Mutating a nanobody against a Bacteroidota sorting domain protein

The target was a secretion system C-terminal sorting domain-containing protein from unclassified Bacteroidota.

Target sequence: MALSPNPALNVVKVLNAQEVERVVFYDTLGRKLASFTQDFETLEISNLPKGILLVEIGTLQGQTEIFKLLKI

Starting nanobody, numbered sequentially: QVKLEESGGGLVQAGRSLRLSCAASEHLGNYKAVGWFRQAPGKERESVAVIFVEFDLLSYADSVKGRFTISRDNAKKTLYLQMNSLKPEDTAVYYCAAMEGLFYPGDSWGQGTQVTVSS

Co-folded model of the target and the binder:
């Protein structure tokens, strides 16, 4: 799985998202900024703060991947 | 299940320094993130400093930037927090945590060490 684009302005998509059940955005201090359970090809993030965000992607099989995203 | 034990807290005058230690029963490199959190009376627990292991990324709360330094010694399974230029506002119970996911609360917390900064 991967996120595109990075850096991101307003929208992010999850590449190869067939098994994804959730995507959660955090700041680097652990505050949850947004959570998505559908539409993983068009995650709307324009309202999220600029800077480094941490993106947790959870799968239906219980696997978790963490990505670093630069929000601009 | 990792066991964590904080030490190094105490009563200090404002402007002085303390170094906190957190001894872990497992290698800290096994976790996605390790860090220090604090809770003042009547306040929510807040992040102070975190190492995101996979990214080699350090993060600090704005209130401690330039004064506190997080570090770890993997061979000793120990996490450190060097706290310089302490202020009364830093008074809190300080906890270390080892996190298998991002910021999950759970049994991966220590019991805490009290830091009290007097003016």
């Amino acid at each position: 799985m991967a996120l595109s684009p990075n850096p991101a302005l307003n929208v992010v998509k999850v590449l190869n998202a067939q098994e994804v059940e959730r995507v959660v955005f955090y700041d680097t201090l652990g505050r949850k900024l947004a959570s998505f359970t559908q539409d993983f090809e068009t995650l709307e993030i324009s309202n999220l703060p600029k800077g480094i965000l941490l993106v947790e992607i959870g799968t239906l099989q219980g696997q978790t991947e963490i990505f670093k995203l630069l929000k601009i | 299940q990792v066991k964590l034990e904080e030490s190094g807290g105490g009563l200090v005058q404002a402007g002085r320094s303390l170094r906190l230690s957190c001894a872990a029963s497992e290698h800290l490199g096994n976790y996605k993130a390790v860090g220090w959190f604090r809770q003042a009376p009547g306040k929510e627990r807040e992040s102070v400093a975190v190492i995101f292991v996979e990214f080699d990324l350090l993060s600090y709360a704005d209130s401690v930037k330039g004064r506190f330094t997080i570090s770890r010694d993997n061979a000793k399974k120990t996490l450190y927090l060097q706290m310089n230029s302490l202020k009364p506002e830093d008074t809190a119970v300080y906890y270390c945590a080892a996190m298998e996911g991002l910021f999950y609360p759970g049994d991966s917390w220590g019991q805490g060490t009290q830091v009290t900064v007097s003016s």

All structures and changes in binding described here were predicted by computation, not measured.

The first variant combined Gly101→Tyr and Phe103→Leu in the nanobody's CDR3. Gly101 had grazed target Glu56, while Phe103 had rested against target Tyr26, Leu29 and Gly30. The pair was predicted to be very harmful. No reliable binding mode emerged, so crowding by tyrosine and loss of the phenylalanine ring were only possible explanations.

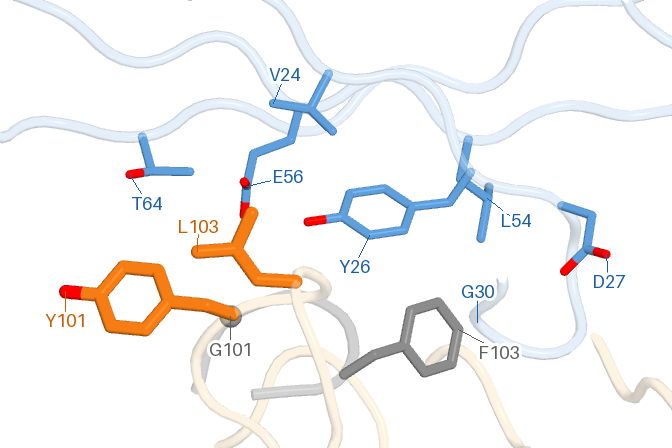
Gly101→Tyr and Phe103→Leu are overlaid on the earlier pose near target Tyr26, Gly30 and Glu56, with old side chains gray, new ones orange and target residues blue. Throughout, dashed lines are the polar contacts of just the one model drawn; some don't hold up in repeat predictions, and the text doesn't count them.

Glu54→Gln in CDR2 came with Gly101→Ser. The old residues had only brushed target Ile66 and Glu56, respectively. This variant ranked far higher and became the current lead. Gln54 remained peripheral, but Ser101 hydrogen-bonded to Glu56, a good partner for a small hydroxyl. Nanobody Lys32 gained a hydrogen bond to target Thr64, and Phe103 shifted toward target Arg22 and Val24. Both the serine bond and the removal of a negative charge may have contributed.

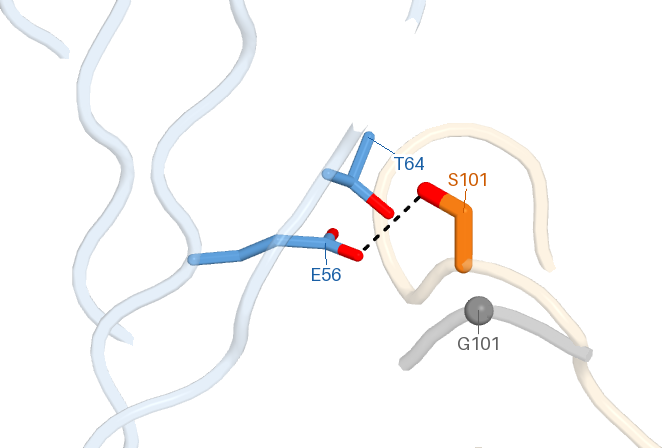
Gly101→Ser is shown with target Glu56 and Thr64.

Next came Phe55→Met and Phe103→Tyr. In CDR2, Phe55 had covered target Leu54, Ile66, Phe67 and Lys68; Phe103 had lain against target Arg22, Val24, Glu56, Gly58 and Thr64. Predicted binding diminished sharply. The variant could not be placed with confidence, though a flexible methionine or an extra hydroxyl might have fitted these surfaces poorly.

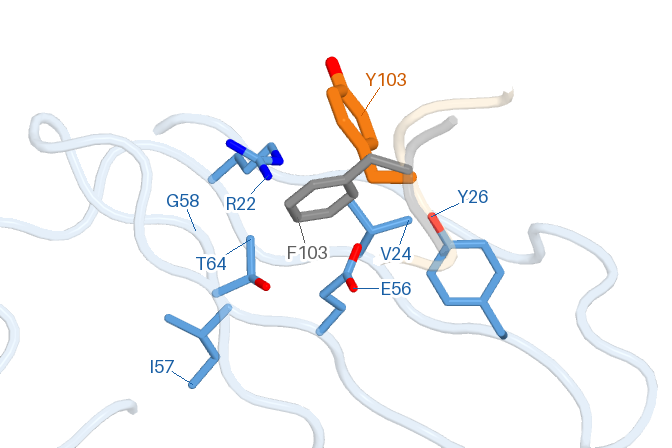
Phe103→Tyr is shown with target Arg22, Val24 and Glu56.

Phe103→Ile and Tyr104→Arg replaced that CDR3 ring and its neighbor, which had hydrogen-bonded to target Arg22. The result ranked far lower. Ile103 kept the backbone hydrogen bonds to target Tyr26 and Glu56 but no longer reached Gly58 or Thr64, and Arg104 found no stable partner. The backbone bonds apparently could not make up for the lost side-chain contacts.

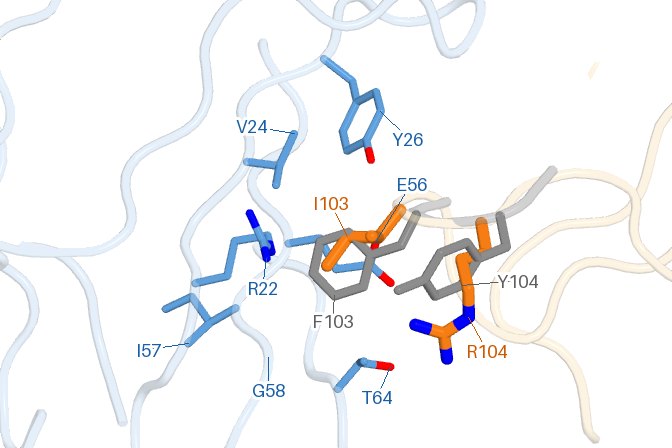
Phe103→Ile and Tyr104→Arg are shown with target Arg22, Val24 and Gly58.

Glu100→His and Ser101→Thr altered a CDR3 residue that skimmed target Glu56 and Thr64, along with the serine bonded to Glu56. They were predicted to destabilize the complex greatly. His100 made no lasting contact, Thr101 lost the hydrogen bond, and nanobody Lys32 lost its bond to Thr64. Threonine's extra methyl may have kept its hydroxyl from lining up.

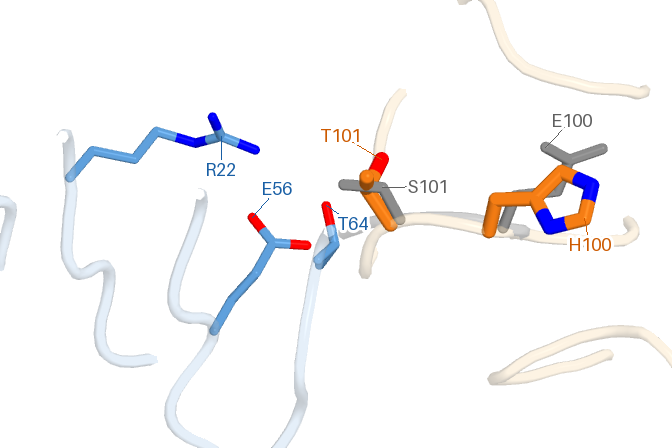
Glu100→His and Ser101→Thr are shown with target Arg22, Glu56 and Thr64.

Phe55→Ile and Phe103→Gln removed the rings lying over target Leu54 and Ile66 and over target Arg22 and Val24, respectively. This variant was predicted to bind much more weakly. Its placement was uncertain, but giving up both broad hydrophobic faces was a plausible cause.

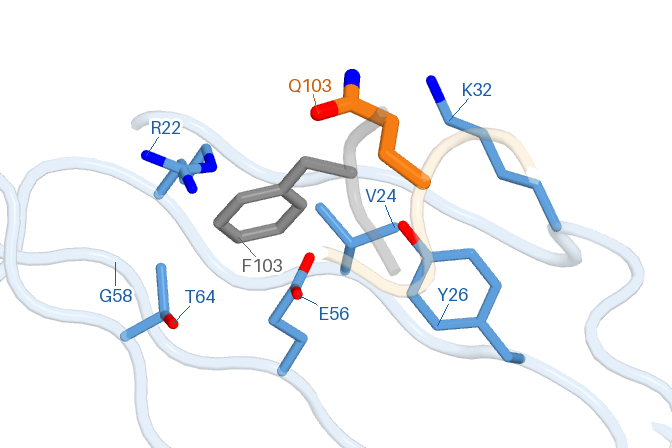
Phe103→Gln is shown with target Arg22, Val24, Tyr26 and Glu56.

Another variant paired Phe52→Leu with Phe55→Tyr in CDR2. Phe52 had touched target Thr28 and Leu54, and Phe55 shared Leu54 while extending to Lys68. The combination ranked far below the current lead. Without a dependable structure, the effect of shrinking one side chain could not be separated from that of adding a hydroxyl to the other.

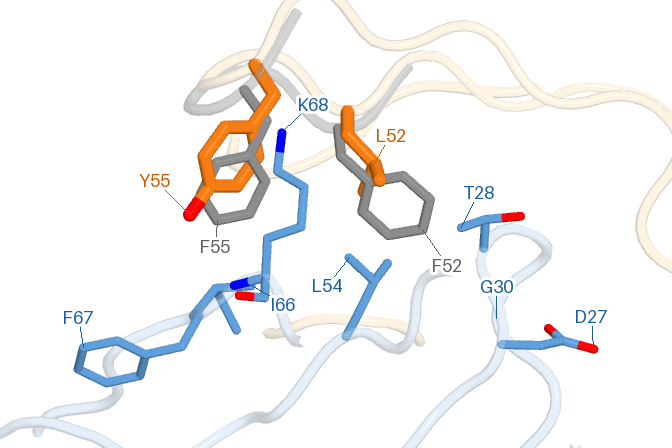
Phe52→Leu and Phe55→Tyr are shown with target Thr28, Leu54, Ile66 and Lys68.

Phe52→Leu then appeared with Leu57→Tyr. Both old residues had been near target Thr28 and Leu54, with Leu57 making only light contact there and at Ile52. The prediction was a large drop in binding. Leu52 kept the same partners and Tyr57 settled against Thr28 and Ile52, but nanobody Lys32 and Leu102 lost hydrogen bonds to target Thr64 and Tyr26. Reshaping CDR2 may have unsettled the other loops.

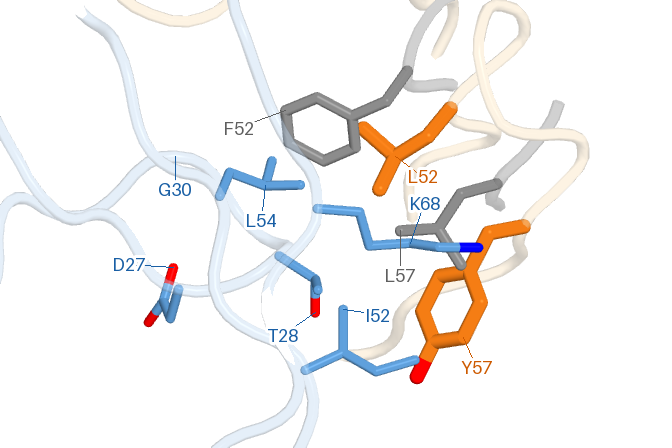
Phe52→Leu and Leu57→Tyr are shown with target Thr28, Ile52 and Leu54.

Phe55→Glu and Tyr104→Asp put acids in place of the ring on target Leu54 and Ile66 and the tyrosine bonded to target Arg22. They were predicted to be highly harmful. No convincing complex formed in the model. Although target Lys68 and Arg22 offered positive charges, burying a carboxylate against hydrophobic residues would probably have been costly.

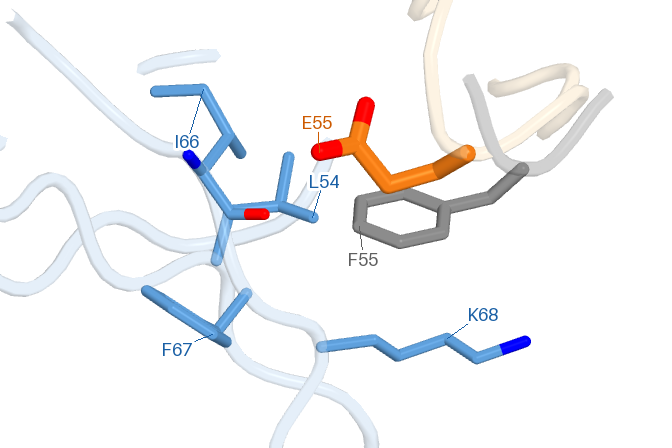
Phe55→Glu is shown with target Leu54, Ile66, Phe67 and Lys68.

Phe103→Leu with Tyr104→Arg changed the CDR3 pair that both contacted target Arg22. The variant ranked much lower. Leu103 touched just Val24 and Tyr26 on the target and lost the backbone bond to Glu56, while Arg104 stayed unengaged. Leucine seemed unable to span the surface that phenylalanine had covered.

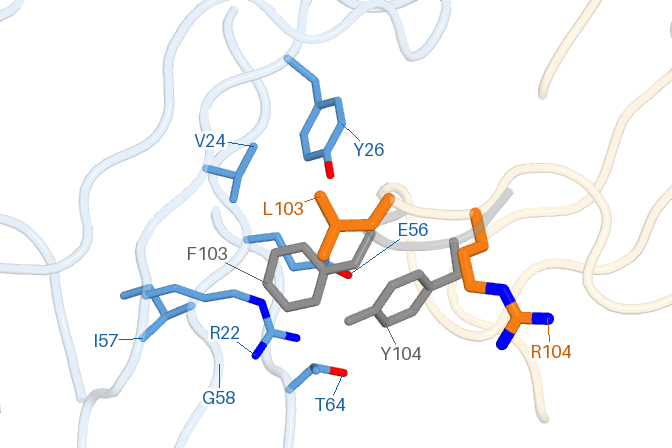
Phe103→Leu and Tyr104→Arg are shown with target Arg22, Val24, Tyr26 and Glu56.

Leu57→Thr was tested with Leu102→Asp. Leu57 had sat loosely by target Thr28, Ile52 and Leu54; Leu102, in CDR3, had pressed against target Tyr26 and Ile66, with backbone bonds to Tyr26 and Glu56. Modelled binding fell steeply. The structure was too uncertain to interpret, although an aspartate so near Glu56 could have been repelled.

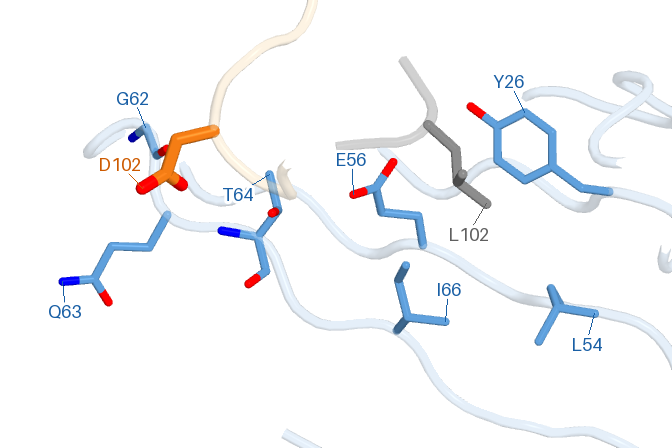
Leu102→Asp is overlaid on the earlier pose near target Tyr26, Glu56 and Ile66.

Phe52→Tyr and Leu57→Thr made two CDR2 positions beside target Thr28 and Leu54 more polar. Together they were predicted to destabilize the complex severely. No trustworthy arrangement was found, leaving open whether either hydroxyl clashed with this partly hydrophobic patch.

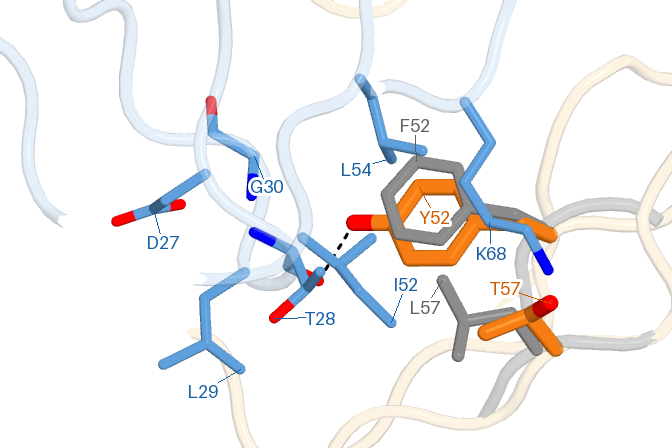
Phe52→Tyr and Leu57→Thr are shown with target Thr28, Ile52 and Leu54.

Phe52→Trp came with Glu100→Arg, replacing the ring on target Thr28 and Leu54 and the acid at the fringe of target Glu56 and Thr64. This variant was predicted to bind more tightly and became the current lead. Trp52 hydrogen-bonded to the Thr28 backbone and extended to Gly30 and Ile66, although nanobody Ser59 lost its own bond to that backbone. The indole's larger face and NH donor probably suited the site. Arg100 stayed marginal, but reversing the charge near Glu56 may also have helped.

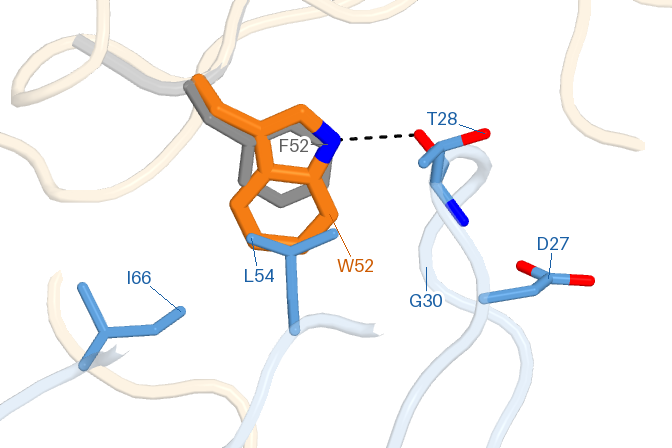
Phe52→Trp is shown with target Thr28, Gly30, Leu54 and Ile66.

Phe103→Leu and Tyr104→Arg were tried again on this background, where Phe103 also reached target Ile57 and Tyr104 still bonded to target Arg22. The pair ranked lower. Leu103 held only Val24 and Glu56 on the target, and Arg104 had no steady partner, again suggesting that too much contact had been surrendered.

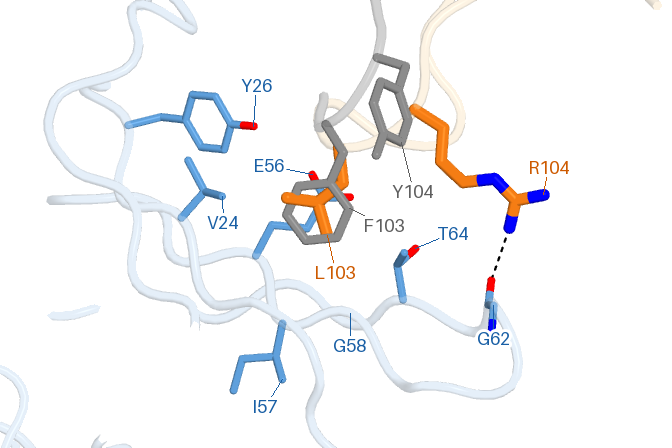
Phe103→Leu and Tyr104→Arg are shown with target Val24, Glu56 and Gly58.

Ala33→Leu in CDR1 was combined with Tyr104→Arg. Ala33 had made no consistent contact, and Tyr104 had its bond to target Arg22. The mutations were predicted to boost binding, and both entered the current lead. Leu33 just grazed target Gly30. Arg104 now formed a salt bridge with target Glu21, hydrogen-bonded to the Thr59 and Gly62 backbones, and lay along Gly62 and Thr64. Its earlier appearances had all involved replacing Phe103, so that ring may have helped position it, though Leu33 or the other accumulated mutations could also have mattered.

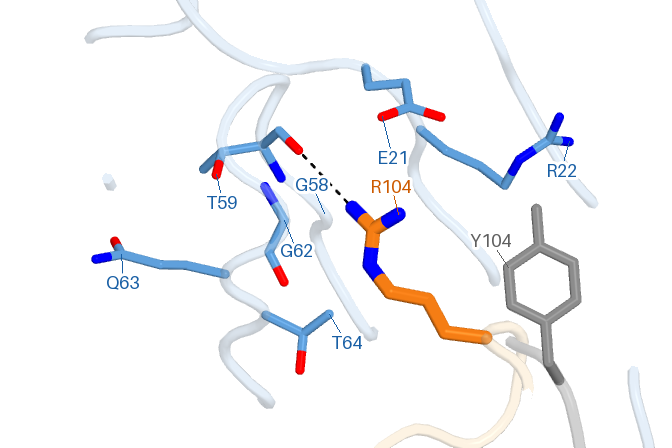
Tyr104→Arg is shown with target Glu21, Thr59, Gly62 and Thr64.

Ser59→Leu in CDR2 and Arg104→His replaced a serine hydrogen-bonded to the side chain and backbone of target Thr28, and the arginine paired with target Glu21. They were predicted to diminish binding greatly. Leu59 touched Thr28 without bonding, and His104 lost steady contact altogether. Leucine lacks a hydroxyl, and histidine was probably too short and too weakly charged to stand in for arginine.

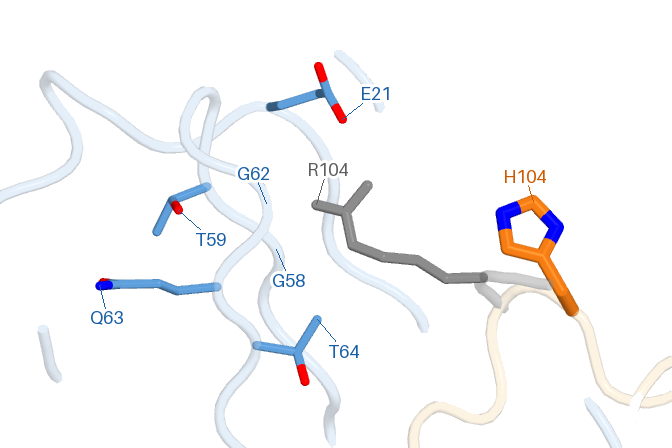
Arg104→His is shown with target Glu21, Thr59 and Gly62.

Phe55→Ile and Phe103→Gln returned, with the old rings still on target Leu54 and Ile66 and on target Arg22 and Val24. The variant ranked below the current lead. Gln103 kept much of the packing and added hydrogen bonds to target Glu56, whereas Ile55 retained only Lys68. The new polar bonds apparently did not repay the lost hydrophobic coverage.

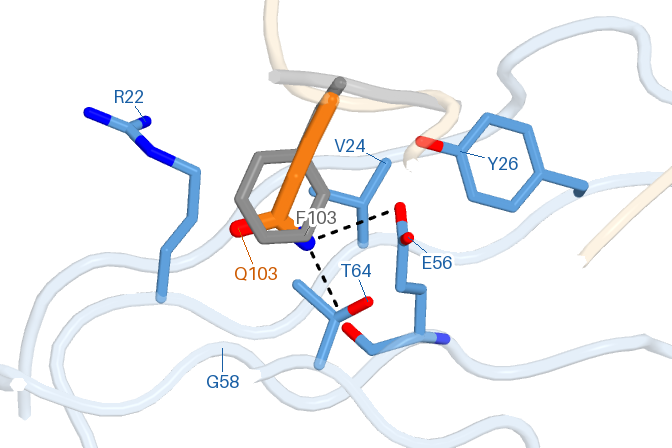
Phe103→Gln is shown with target Arg22, Val24, Tyr26 and Glu56.

Ser101→Thr and Leu102→Val put β-branched residues where serine had bonded to target Glu56 and leucine had met target Tyr26 and Gly30. The variant was predicted to bind more weakly. Thr101 again lacked the hydrogen bond, resting on target Thr64, and Val102 moved to Arg22, Val24 and Glu56. Nanobody Lys32 traded its Thr64 contacts for bonds to Tyr26 and Glu56, suggesting a less favorable seating of the loops.

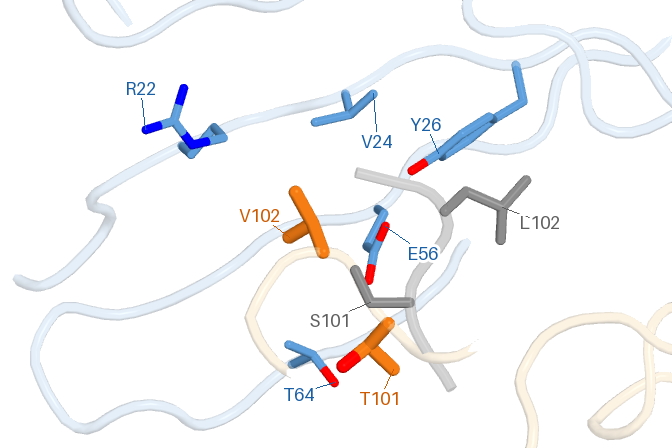
Ser101→Thr and Leu102→Val are shown with target Val24, Tyr26, Glu56 and Thr64, with the old binder overlaid on the new pose.

Gly29→Ser in CDR1 and Gly106→Tyr in CDR3 changed glycines that had no steady contact with the target. The pair was predicted to be harmful. Neither new side chain engaged the target, yet Arg104 lost its salt bridge to target Glu21 and Phe103 its backbone bond to target Tyr26. The effect seemed indirect, perhaps because the loops needed glycine's conformational freedom.

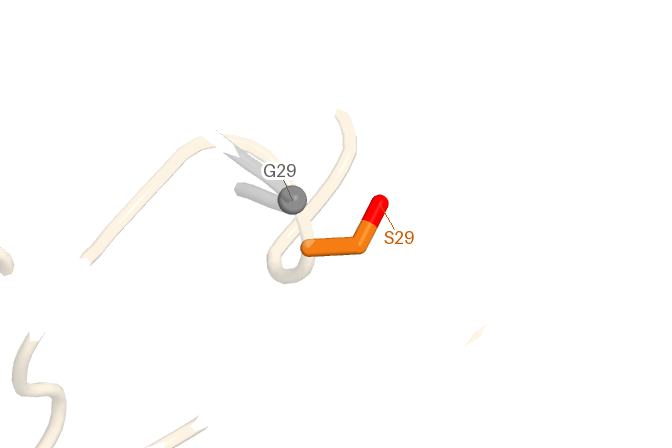
Gly29→Ser is shown with no target residue close enough to draw.

The best design carried Ala33→Leu, Phe52→Trp, Glu54→Gln, Glu100→Arg, Gly101→Ser and Tyr104→Arg. It ranked far higher than the start and had a confidently predicted interface.

Final sequence: QVKLEESGGGLVQAGRSLRLSCAASEHLGNYKLVGWFRQAPGKERESVAVIWVQFDLLSYADSVKGRFTISRDNAKKTLYLQMNSLKPEDTAVYYCAAMRSLFRPGDSWGQGTQVTVSS

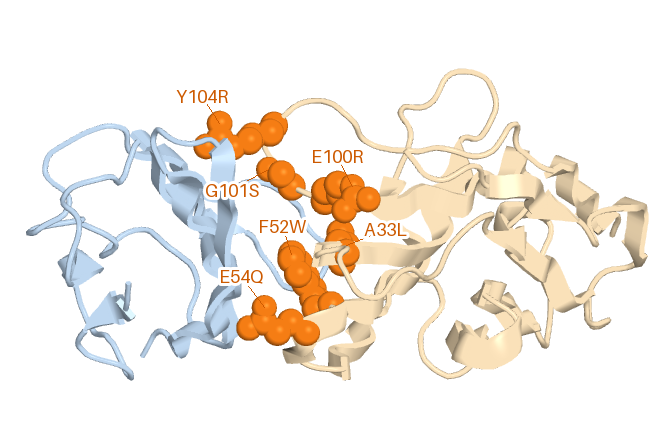
The final complex is shown with the target pale blue, the nanobody pale orange and the mutated side chains as orange spheres.

Mutations always came in pairs, so individual preferences remain inferences. The predictions favored large aromatic side chains at three nanobody positions: Trp52 across target Thr28, Gly30, Leu54 and Ile66; Phe55 over Leu54 and Ile66 through Lys68; and Phe103 against Arg22, Val24, Glu56 and Gly58. They also favored leucine at 102, beside target Tyr26, with the CDR3 backbone bonding to Tyr26 and Glu56.

Around that core, the models preferred small hydroxyls at nanobody positions 59 and 101, for target Thr28 and Glu56, and a long positive side chain at 104, for target Glu21 and the nearby backbone, when Phe103 was present. Nanobody Lys32 held target Thr64, while Ser47 and Val50 met target Leu29. The predictions argued against replacing Phe55 or Phe103, even with tyrosine, and against leucine or tyrosine at 52, threonine at 101, new acids in the interface, and changing the loop glycines at 29 and 106 together.